Mutating a minibinder against a minor tail protein

The target was a minor tail protein, possibly a single domain of it. Its binding site combined a hydrophobic, largely aromatic patch on β-strands with surrounding loops and short helical stretches that carried charged residues. The binder was a helical miniprotein of 69 residues. All structures and effects described here were predicted by a structural model, and none was verified by experiment.

Target sequence: MTLVYGTPLVAPPPPVSPWARSGMVWTGWDGSEWNLSDPAGGVFITGDVEGLGMPTHQAWVGESPAVHGQYYRGHVVEPRSVFWPIYLYSDAGTDEWMDLDRAFWRSLQPGKHGKWSVTTLRGGTRSLSCRFVDDGRHAFPRDPMVRGWASYGVTLVADSPFWTGEPVRRTWSDGEESDIFAQRMPLKIVSGSQLGSAKMTNEGDLEAWPVWTIKGPLSSVTVGVDGATVQWNVALTGSDILVIDTDPTVQCAWLNGVDVTSQLGTANFAPIPAGHELPLSLTMAGTGSVEASISPRFYRAW

Starting binder: MTPREALELAIAALRRRAEENGDDDDDDDDVELADFQIFNLEFVYNRLEKRGDEEDERDFIAMAGNIIR

Co-folded model of the target and the binder:
């Protein structure tokens, strides 16, 4: 008896990659998802993948005729080149192969950004925003519709060359004393508190810029990193959501989706440096909440 | 070169690269990458060997050769 894919007489289960549930996933600009580490899906990586390691960089140096060697002056990290050796197959006939091939290539369009996610045992999931560059391994000499497979060399680029880890989120709120405490100690709860033990750790290789999500009811709120603060001095109702994005390329605030950046008081945006845990500057007047979110960034995919 | 020989050389290359890149803290992740690349390459080899097409075997040798280099 010969085992034949597609129409087996008596078949064992298809082999399953040890890493079929994770490993490498491409999410196309169109929302399609491709498990590139799992042969069962029909589209997968077959050889050396490139783009997982340290990025290339340009360095600037100085030299002096009176000194051996040179002086390091600084560097910039270059866009990341990515390469996938892809095997694309279907044992379900020519029409199925063509549908699979068209769907995969639709996910790879010039100028359209997809997401390449790599999941490892120790590194968790890290993601890279990529766009298609070149398919220089397109030319097999035989018709893939006849043989039911093709092998491609797919080149992409990550214009932002850093792998982004899973978001780290922390939420804080200021509560009022309960009625039971009022019976024992008739204290008046005053508005305004500082969450003096609030901290956030950036385990990434690069600085991280928080996104603050603030929910009312609050009469005022101040958020920030280690004394660099951003103030909102307008009342928020219990249905209000204020988002402040401190990333240098954004630096905006939205109240319920409406740009309110000009209504910020002090706006001293600061990051959490790589590998640091820093205290947060959190002051709120009311019973709302503050969430800080960072996405750590890494040089390597793990 | 036979397809089997090409497979064995490519597997050796992938394992060698995992050893050269690994250290104590990240060694499991480098091995995990090499293991799934080897599994996928073996999947292609076995699929093409079962088909018995000499042109497919030649194409496999070319694919493996890219890994060896």

Helix 2 of the binder supplied most of the starting interface. Its Phe43, Val44 and Arg47 lay over target Phe44, Tyr87 and Tyr89, and its acidic beginning sat near target Thr120 and Trp302. Acidic residues on helix 3 faced target Arg142 and Arg147. Each variant was made from the best design so far, called the baseline, and compared with it. All mutations were in the binder.

1. F36M raised predicted affinity. In helix 2, Phe36 had rested against target Met24 and Ser37. Methionine kept those contacts and also reached target Trp19, while binder Asp30 gained a salt bridge to target Arg300. A flexible hydrophobic chain may have followed this surface better than a rigid ring. F36M was carried forward.

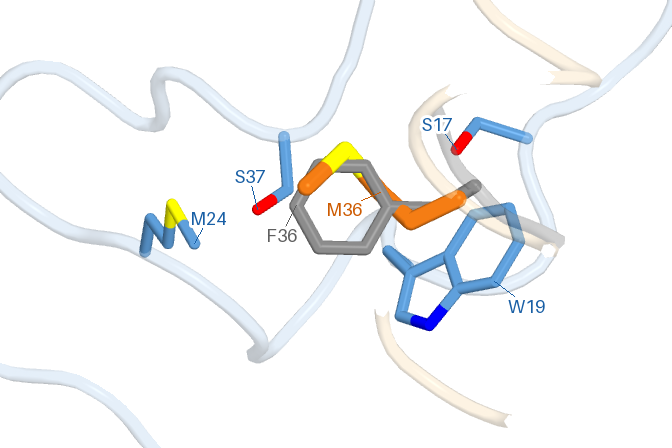
F36M near target Trp19, Met24 and Ser37, with the old side chain in gray, the new one in orange and target residues in blue. In every panel, a dashed line is a polar contact in that particular model; only those that persist from model to model count as bonds in the text.

2. With R47I, computed binding went down sharply. Arg47, in helix 2, had lain along target Tyr89, hydrogen-bonded to target Tyr87 and formed a salt bridge with target Asp91. The variant could not be placed reliably on the target. Isoleucine is short, branched and uncharged, so the loss of those polar interactions was a likely cause. The baseline kept arginine.

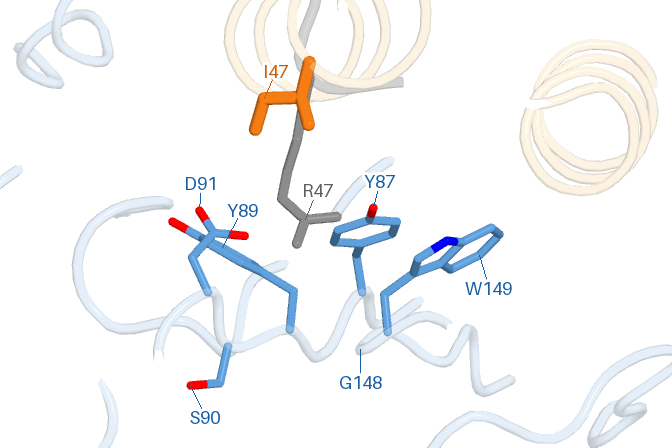
R47I overlaid on the baseline pose, with target Tyr87, Tyr89 and Asp91.

3. F43Y made predicted affinity much lower. Phe43 of helix 2 had nestled among target Pro15, Pro39, Phe44 and Tyr89, and no dependable complex emerged with tyrosine. The only addition was a hydroxyl, which suggested that this largely nonpolar pocket lacked either the room or a hydrogen-bond partner for it. The mutation was dropped.

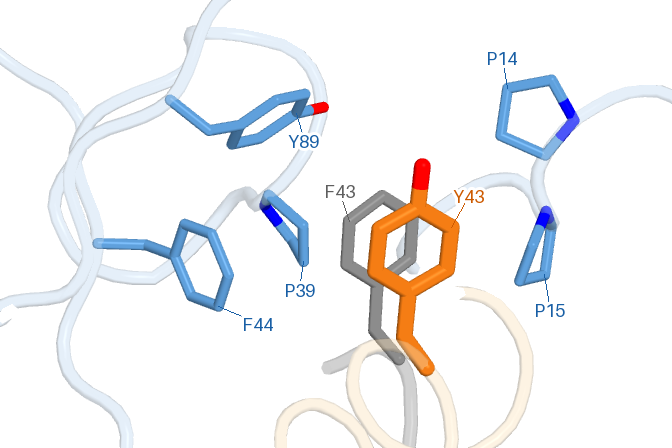
F43Y superimposed on the baseline pose, among target Pro15, Pro39, Phe44 and Tyr89.

4. L33Y, V44N, K50I and D59V together were expected to hurt binding badly. In the baseline, Leu33 touched target Thr120 and Trp302, Val44 sat on target Phe44 and Tyr87, and Lys50 only grazed the target. Binder Asp59 paired with target Arg147 beside Trp149. The variant's position was uncertain. A polar amide on the aromatic patch or the missing charge could have been responsible, but the mutations were not separated, and none was kept.

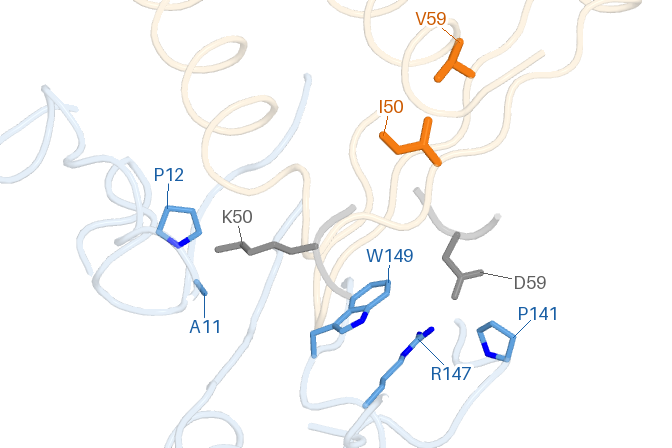
D59V and K50I overlaid on the baseline pose, with target Ala11, Pro12, Arg147 and Trp149.

5. D35W, M36L, R47D and D59F sent computed binding far down. Binder Asp35 and Met36 had both contacted target Trp19, while binder Arg47 and Asp59 had formed salt bridges with target Asp91 and Arg147, respectively. No trustworthy arrangement was found. Aspartate at position 47 would face a like charge, a plausible penalty, though any of the other mutations could have contributed. The baseline stood.

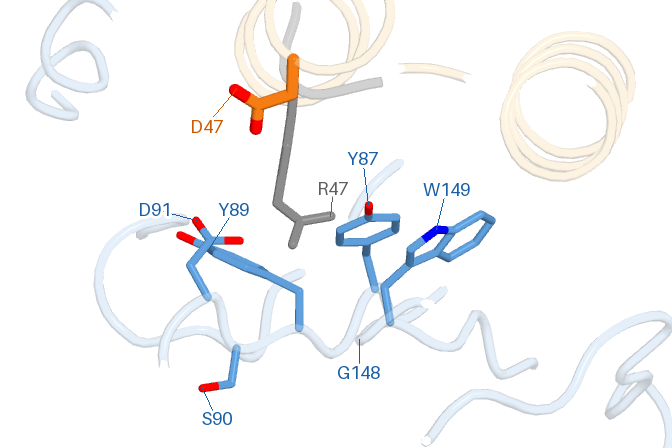
R47D placed on the baseline pose, beside target Tyr87, Tyr89 and Asp91.

6. For D29K, L33K, F39W and F43Y, predicted affinity was far lower. Binder Asp29 and Leu33 had lain against target Thr120 and Trp302, and binder Phe39 against a proline-rich surface around target Trp19. The variant had no well-defined binding mode. It included F43Y, which had been very damaging alone, so it said little about the lysines or the tryptophan. The set was discarded.

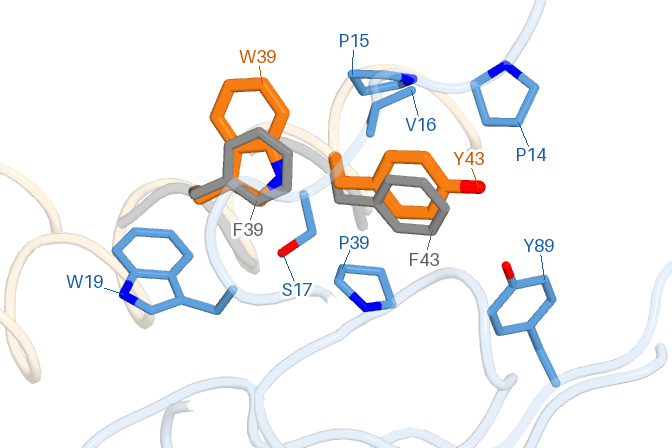
F39W and F43Y overlaid on the baseline pose, with target Pro15, Trp19, Pro39 and Tyr89.

7. Combining R47A, L48A, D53Q and D56F lowered computed binding greatly. Binder Leu48 and Asp56 had both leaned on target Trp149, with Asp56 also hydrogen-bonding to it and pairing with target Arg142 and Arg147. Binder Asp53 had shared Arg142. The variant could not be positioned with any certainty. Removing these charges and packing surfaces along with the arginine at 47 probably left this end of the interface poorly supported. Nothing was retained.

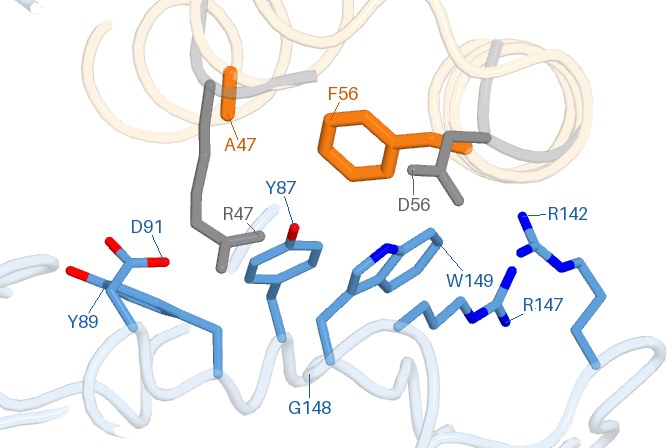
D56F and R47A on the baseline pose, with target Tyr87, Asp91, Arg142, Arg147 and Trp149.

8. D29L, F43M, V44D and D53E gave much lower predicted affinity. Binder Asp29 had hydrogen-bonded to the target loop running from Thr120 to Gly123, and binder Phe43 and Val44 had covered target Phe44. Without a reliable complex, new contacts could not be read. Losing a ring and putting a charge on the aromatic patch seemed likely costs, although neither was isolated. The baseline was unchanged.

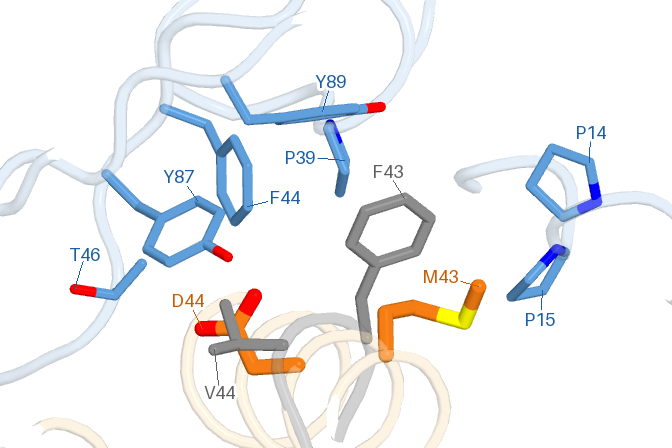
F43M and V44D superimposed on the baseline pose, near target Pro39, Phe44, Tyr87 and Tyr89.

9. With D30A, computed binding went up sharply. Early in helix 2, Asp30 had formed a salt bridge with target Arg300 and a hydrogen bond with target Trp302. Alanine kept only the packing against Trp302. Binder Asp26 took over the salt bridge, and binder Asn21 gained a backbone hydrogen bond to Arg300 and contact with Trp302, while binder Gln37 lost its hydrogen bond to target Gly47. Alanine favors helices and may also have eased repulsion in this very acidic stretch. D30A joined F36M in the baseline.

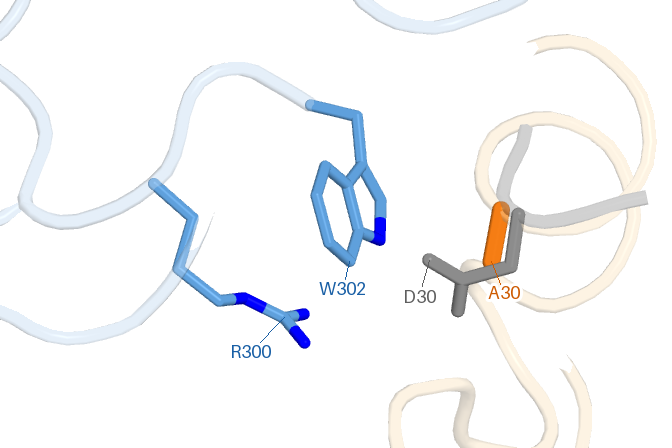
D30A beside target Arg300 and Trp302.

10. R47H was expected to hurt binding severely. Arginine had still been engaging target Tyr87, Tyr89 and Asp91, whereas the histidine variant had no dependable placement. Histidine can hydrogen-bond and stack, but it is shorter and mostly neutral. Taken with R47I, this suggested that the position needed arginine's reach, its positive charge or both. Arg47 stayed.

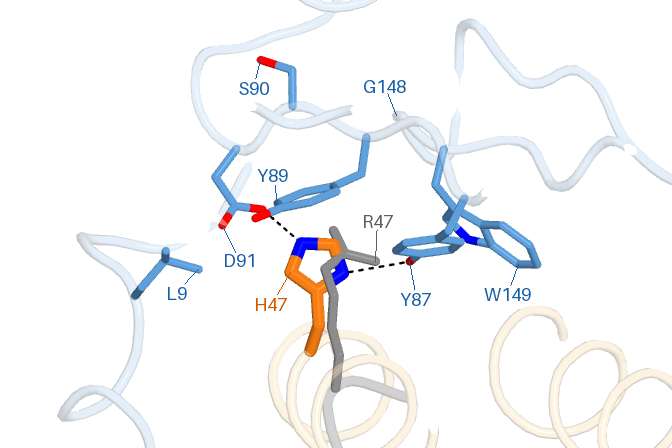
R47H with target Tyr87, Tyr89, Asp91 and Trp149.

11. D29G left predicted affinity about the same. Binder Asp29 had hydrogen-bonded to target Thr120 and the backbone of Leu121, Arg122 and Gly123, whereas glycine only brushed target Thr120 and Trp302. The contacts recently gained by binder Asn21 and Asp26 also disappeared, and binder Gln37 recovered its hydrogen bond to target Gly47. The contacts did not explain why so much could be lost at no clear cost. The baseline kept Asp29.

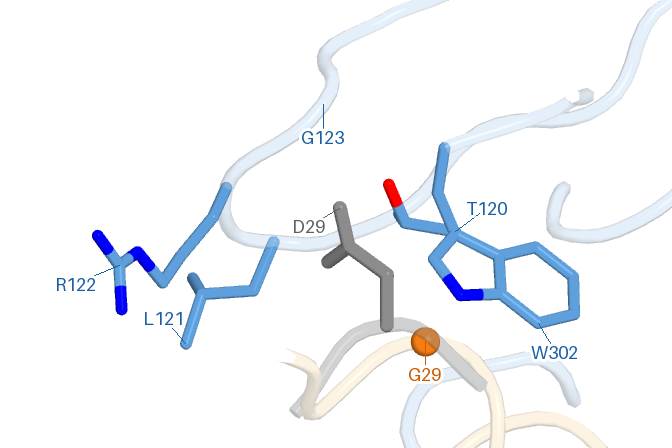
D29G next to target Thr120, Leu121, Arg122, Gly123 and Trp302.

12. After D29E, M36H, D56N and I67F, computed binding fell a long way. Binder Met36 had fitted against target Trp19, Gly23, Met24 and Ser37, and Ile67 of helix 3 against target Gly47 and Asp48. The variant's orientation was unresolved. A more polar residue at 36, extra bulk at 67 or the loss of the Asp56 charge facing target Arg142 and Arg147 could each have mattered. The set was not kept.

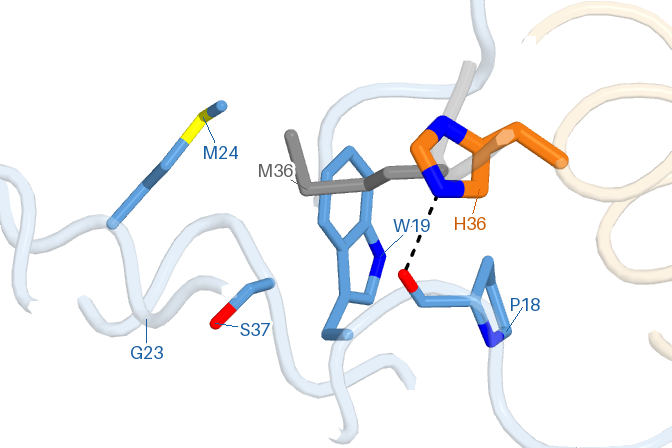
M36H among target Trp19, Gly23, Met24 and Ser37.

13. For Q37I, F39R, E42Q and D53Y, predicted affinity was higher. Binder Ile37 kept contact with target Gly47 but gave up glutamine's hydrogen bonds to the backbone of target Asp48 and Val49. Binder Arg39 only skimmed target Trp19 and Ala20, where phenylalanine had packed broadly. Position 42 made no lasting contact before or after, and position 53 lost its salt bridge to target Arg142. Elsewhere, binder Asp29 exchanged its hydrogen bond to target Thr120 for one to Trp19 and settled against Leu121, and binder Glu32 gained a hydrogen bond to target Ser17. That rearrangement may have outweighed the losses, but no single mutation could be credited. All four entered the baseline.

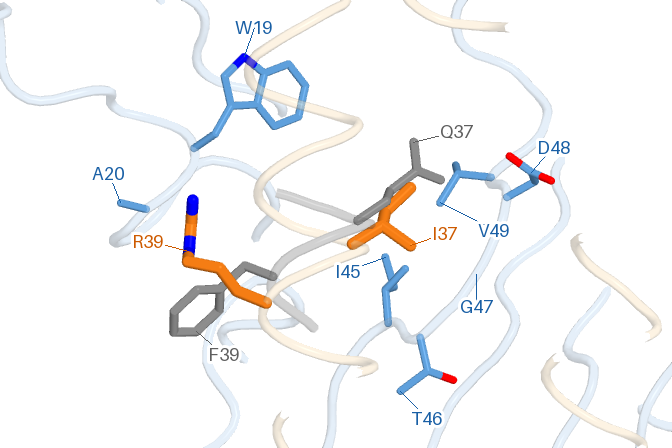
F39R and Q37I with target Trp19, Ala20, Gly47, Asp48 and Val49.

14. D29E, L33Y, L41P and R47H were expected to hurt binding greatly. Binder Asp29 and Leu33 had both contacted target Trp19 and Trp302, while binder Leu41 scarcely reached target Thr46. No credible complex was obtained. R47H had already been very costly alone, and a proline in the middle of helix 2 probably added a backbone penalty. The baseline remained as it was.

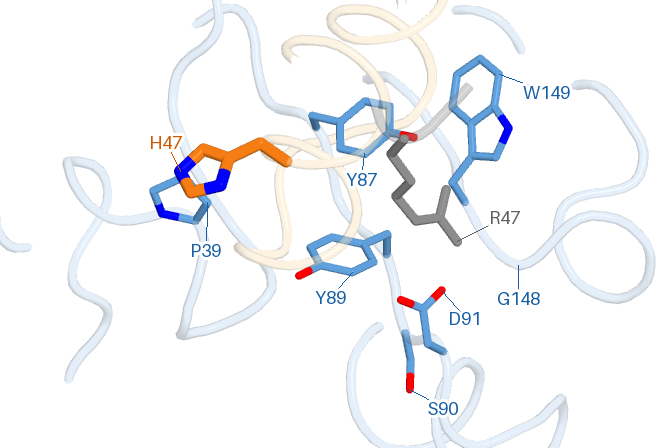
R47H overlaid on the baseline pose, near target Tyr87, Tyr89 and Asp91.

15. V44I drove computed binding far down. Isoleucine kept valine's contacts with target Phe44 and Tyr87 and added one with Thr46. Farther along the helix, however, binder Asp29 and Glu32 lost their hydrogen bonds to target Trp19 and Ser17, and binder Leu33 came away from Trp19. The extra carbon may have acted as a wedge in an already close fit, disturbing how the helix sat. Valine was retained.

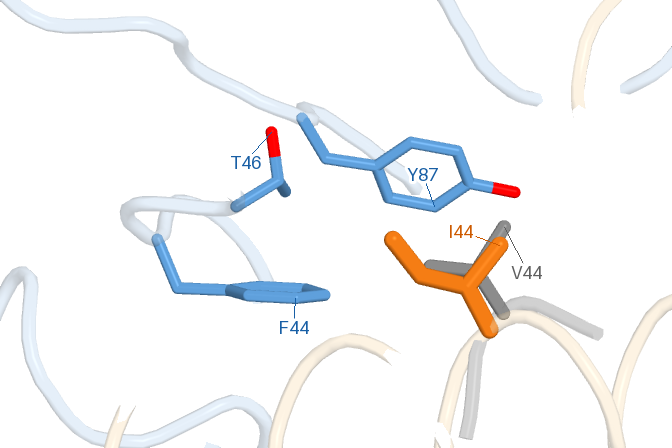
V44I against target Phe44, Thr46 and Tyr87.

16. With M63W, predicted affinity was much lower. Met63 of helix 3 had rested on target Tyr87, but tryptophan made only glancing contact with target Thr46, and the binder shifted on the site. Binder Asp29 lost its hold on target Trp19 and Leu121. The rigid indole was probably too bulky for the space that methionine had filled. The mutation was set aside.

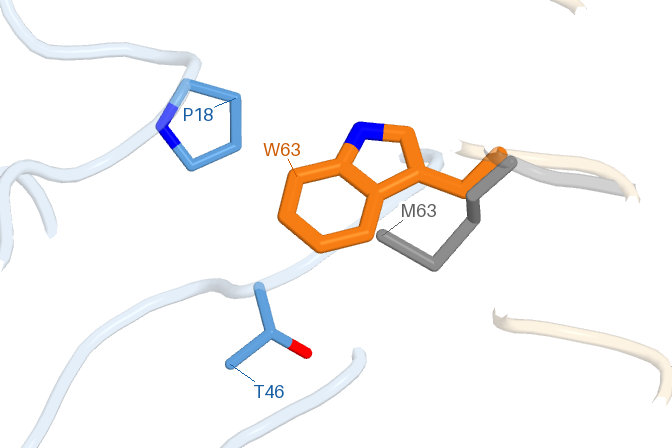
M63W near target Pro18 and Thr46, with the baseline binder overlaid on the variant's pose.

17. D59E left computed binding essentially unchanged. Glutamate preserved the salt bridge from helix 3 to target Arg147 and the contact with target Trp149. Binder Tyr53 and Asp56 gained contact with target Arg142, and binder Glu55 with target Pro141, while Asp56 lost its hydrogen bond to Trp149. Either acidic side chain appeared to suit this position, and the baseline kept aspartate.

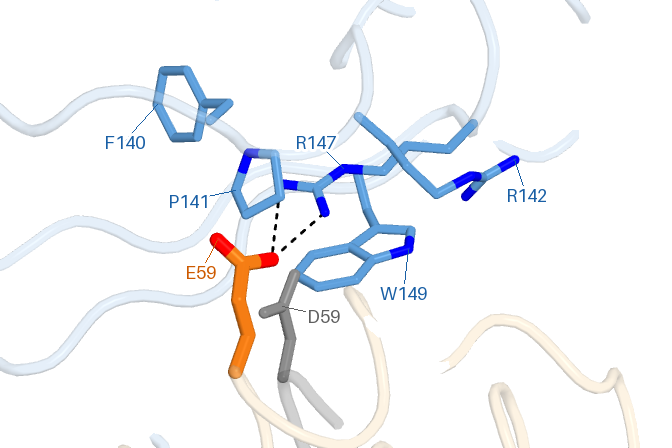
D59E with target Pro141, Arg142, Arg147 and Trp149.

The best design was variant 13, which carried D30A, F36M, Q37I, F39R, E42Q and D53Y. Its predicted affinity was far higher than that of the starting binder, and its interface was modelled with confidence.

Final binder: MTPREALELAIAALRRRAEENGDDDDDDDAVELADMIIRNLQFVYNRLEKRGYEEDERDFIAMAGNIIR

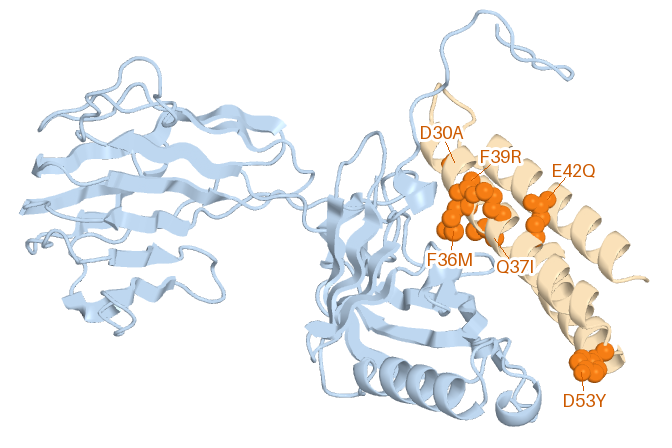
The whole final complex, with the target in pale blue, the binder in pale orange and side chains that differ from the start as orange spheres.

The predictions favored a binder whose helix 2 fitted closely over the target's aromatic patch. Single mutations gave the clearest evidence for phenylalanine at 43 against target Pro39, Phe44 and Tyr89, a small hydrophobic valine at 44 against target Phe44 and Tyr87, and arginine at 47 reaching along target Tyr89 to Asp91. Beside them, flexible methionine was preferred to an aromatic ring at both 36 and 63. Alanine at 30, against target Trp302, was strongly preferred to aspartate.

On helix 3, the favored designs kept acidic residues at 56 and 59 facing target Arg147 and Trp149, with binder Leu48 packed nearby. Aspartate or glutamate served at 59, but these charges were removed only alongside other mutations, so the need for them remained an inference. Binder Ile37, Arg39, Gln42 and Tyr53 were favored as a group, and binder Asp29 could give way to glycine despite its hydrogen bonds.

The predictions argued against adding a hydroxyl at 43, enlarging 44 or 63, or replacing the arginine at 47 with a shorter side chain lacking its charge. Over the central patch, even chemically conservative mutations lowered predicted affinity sharply, and the gains came from the positions around it.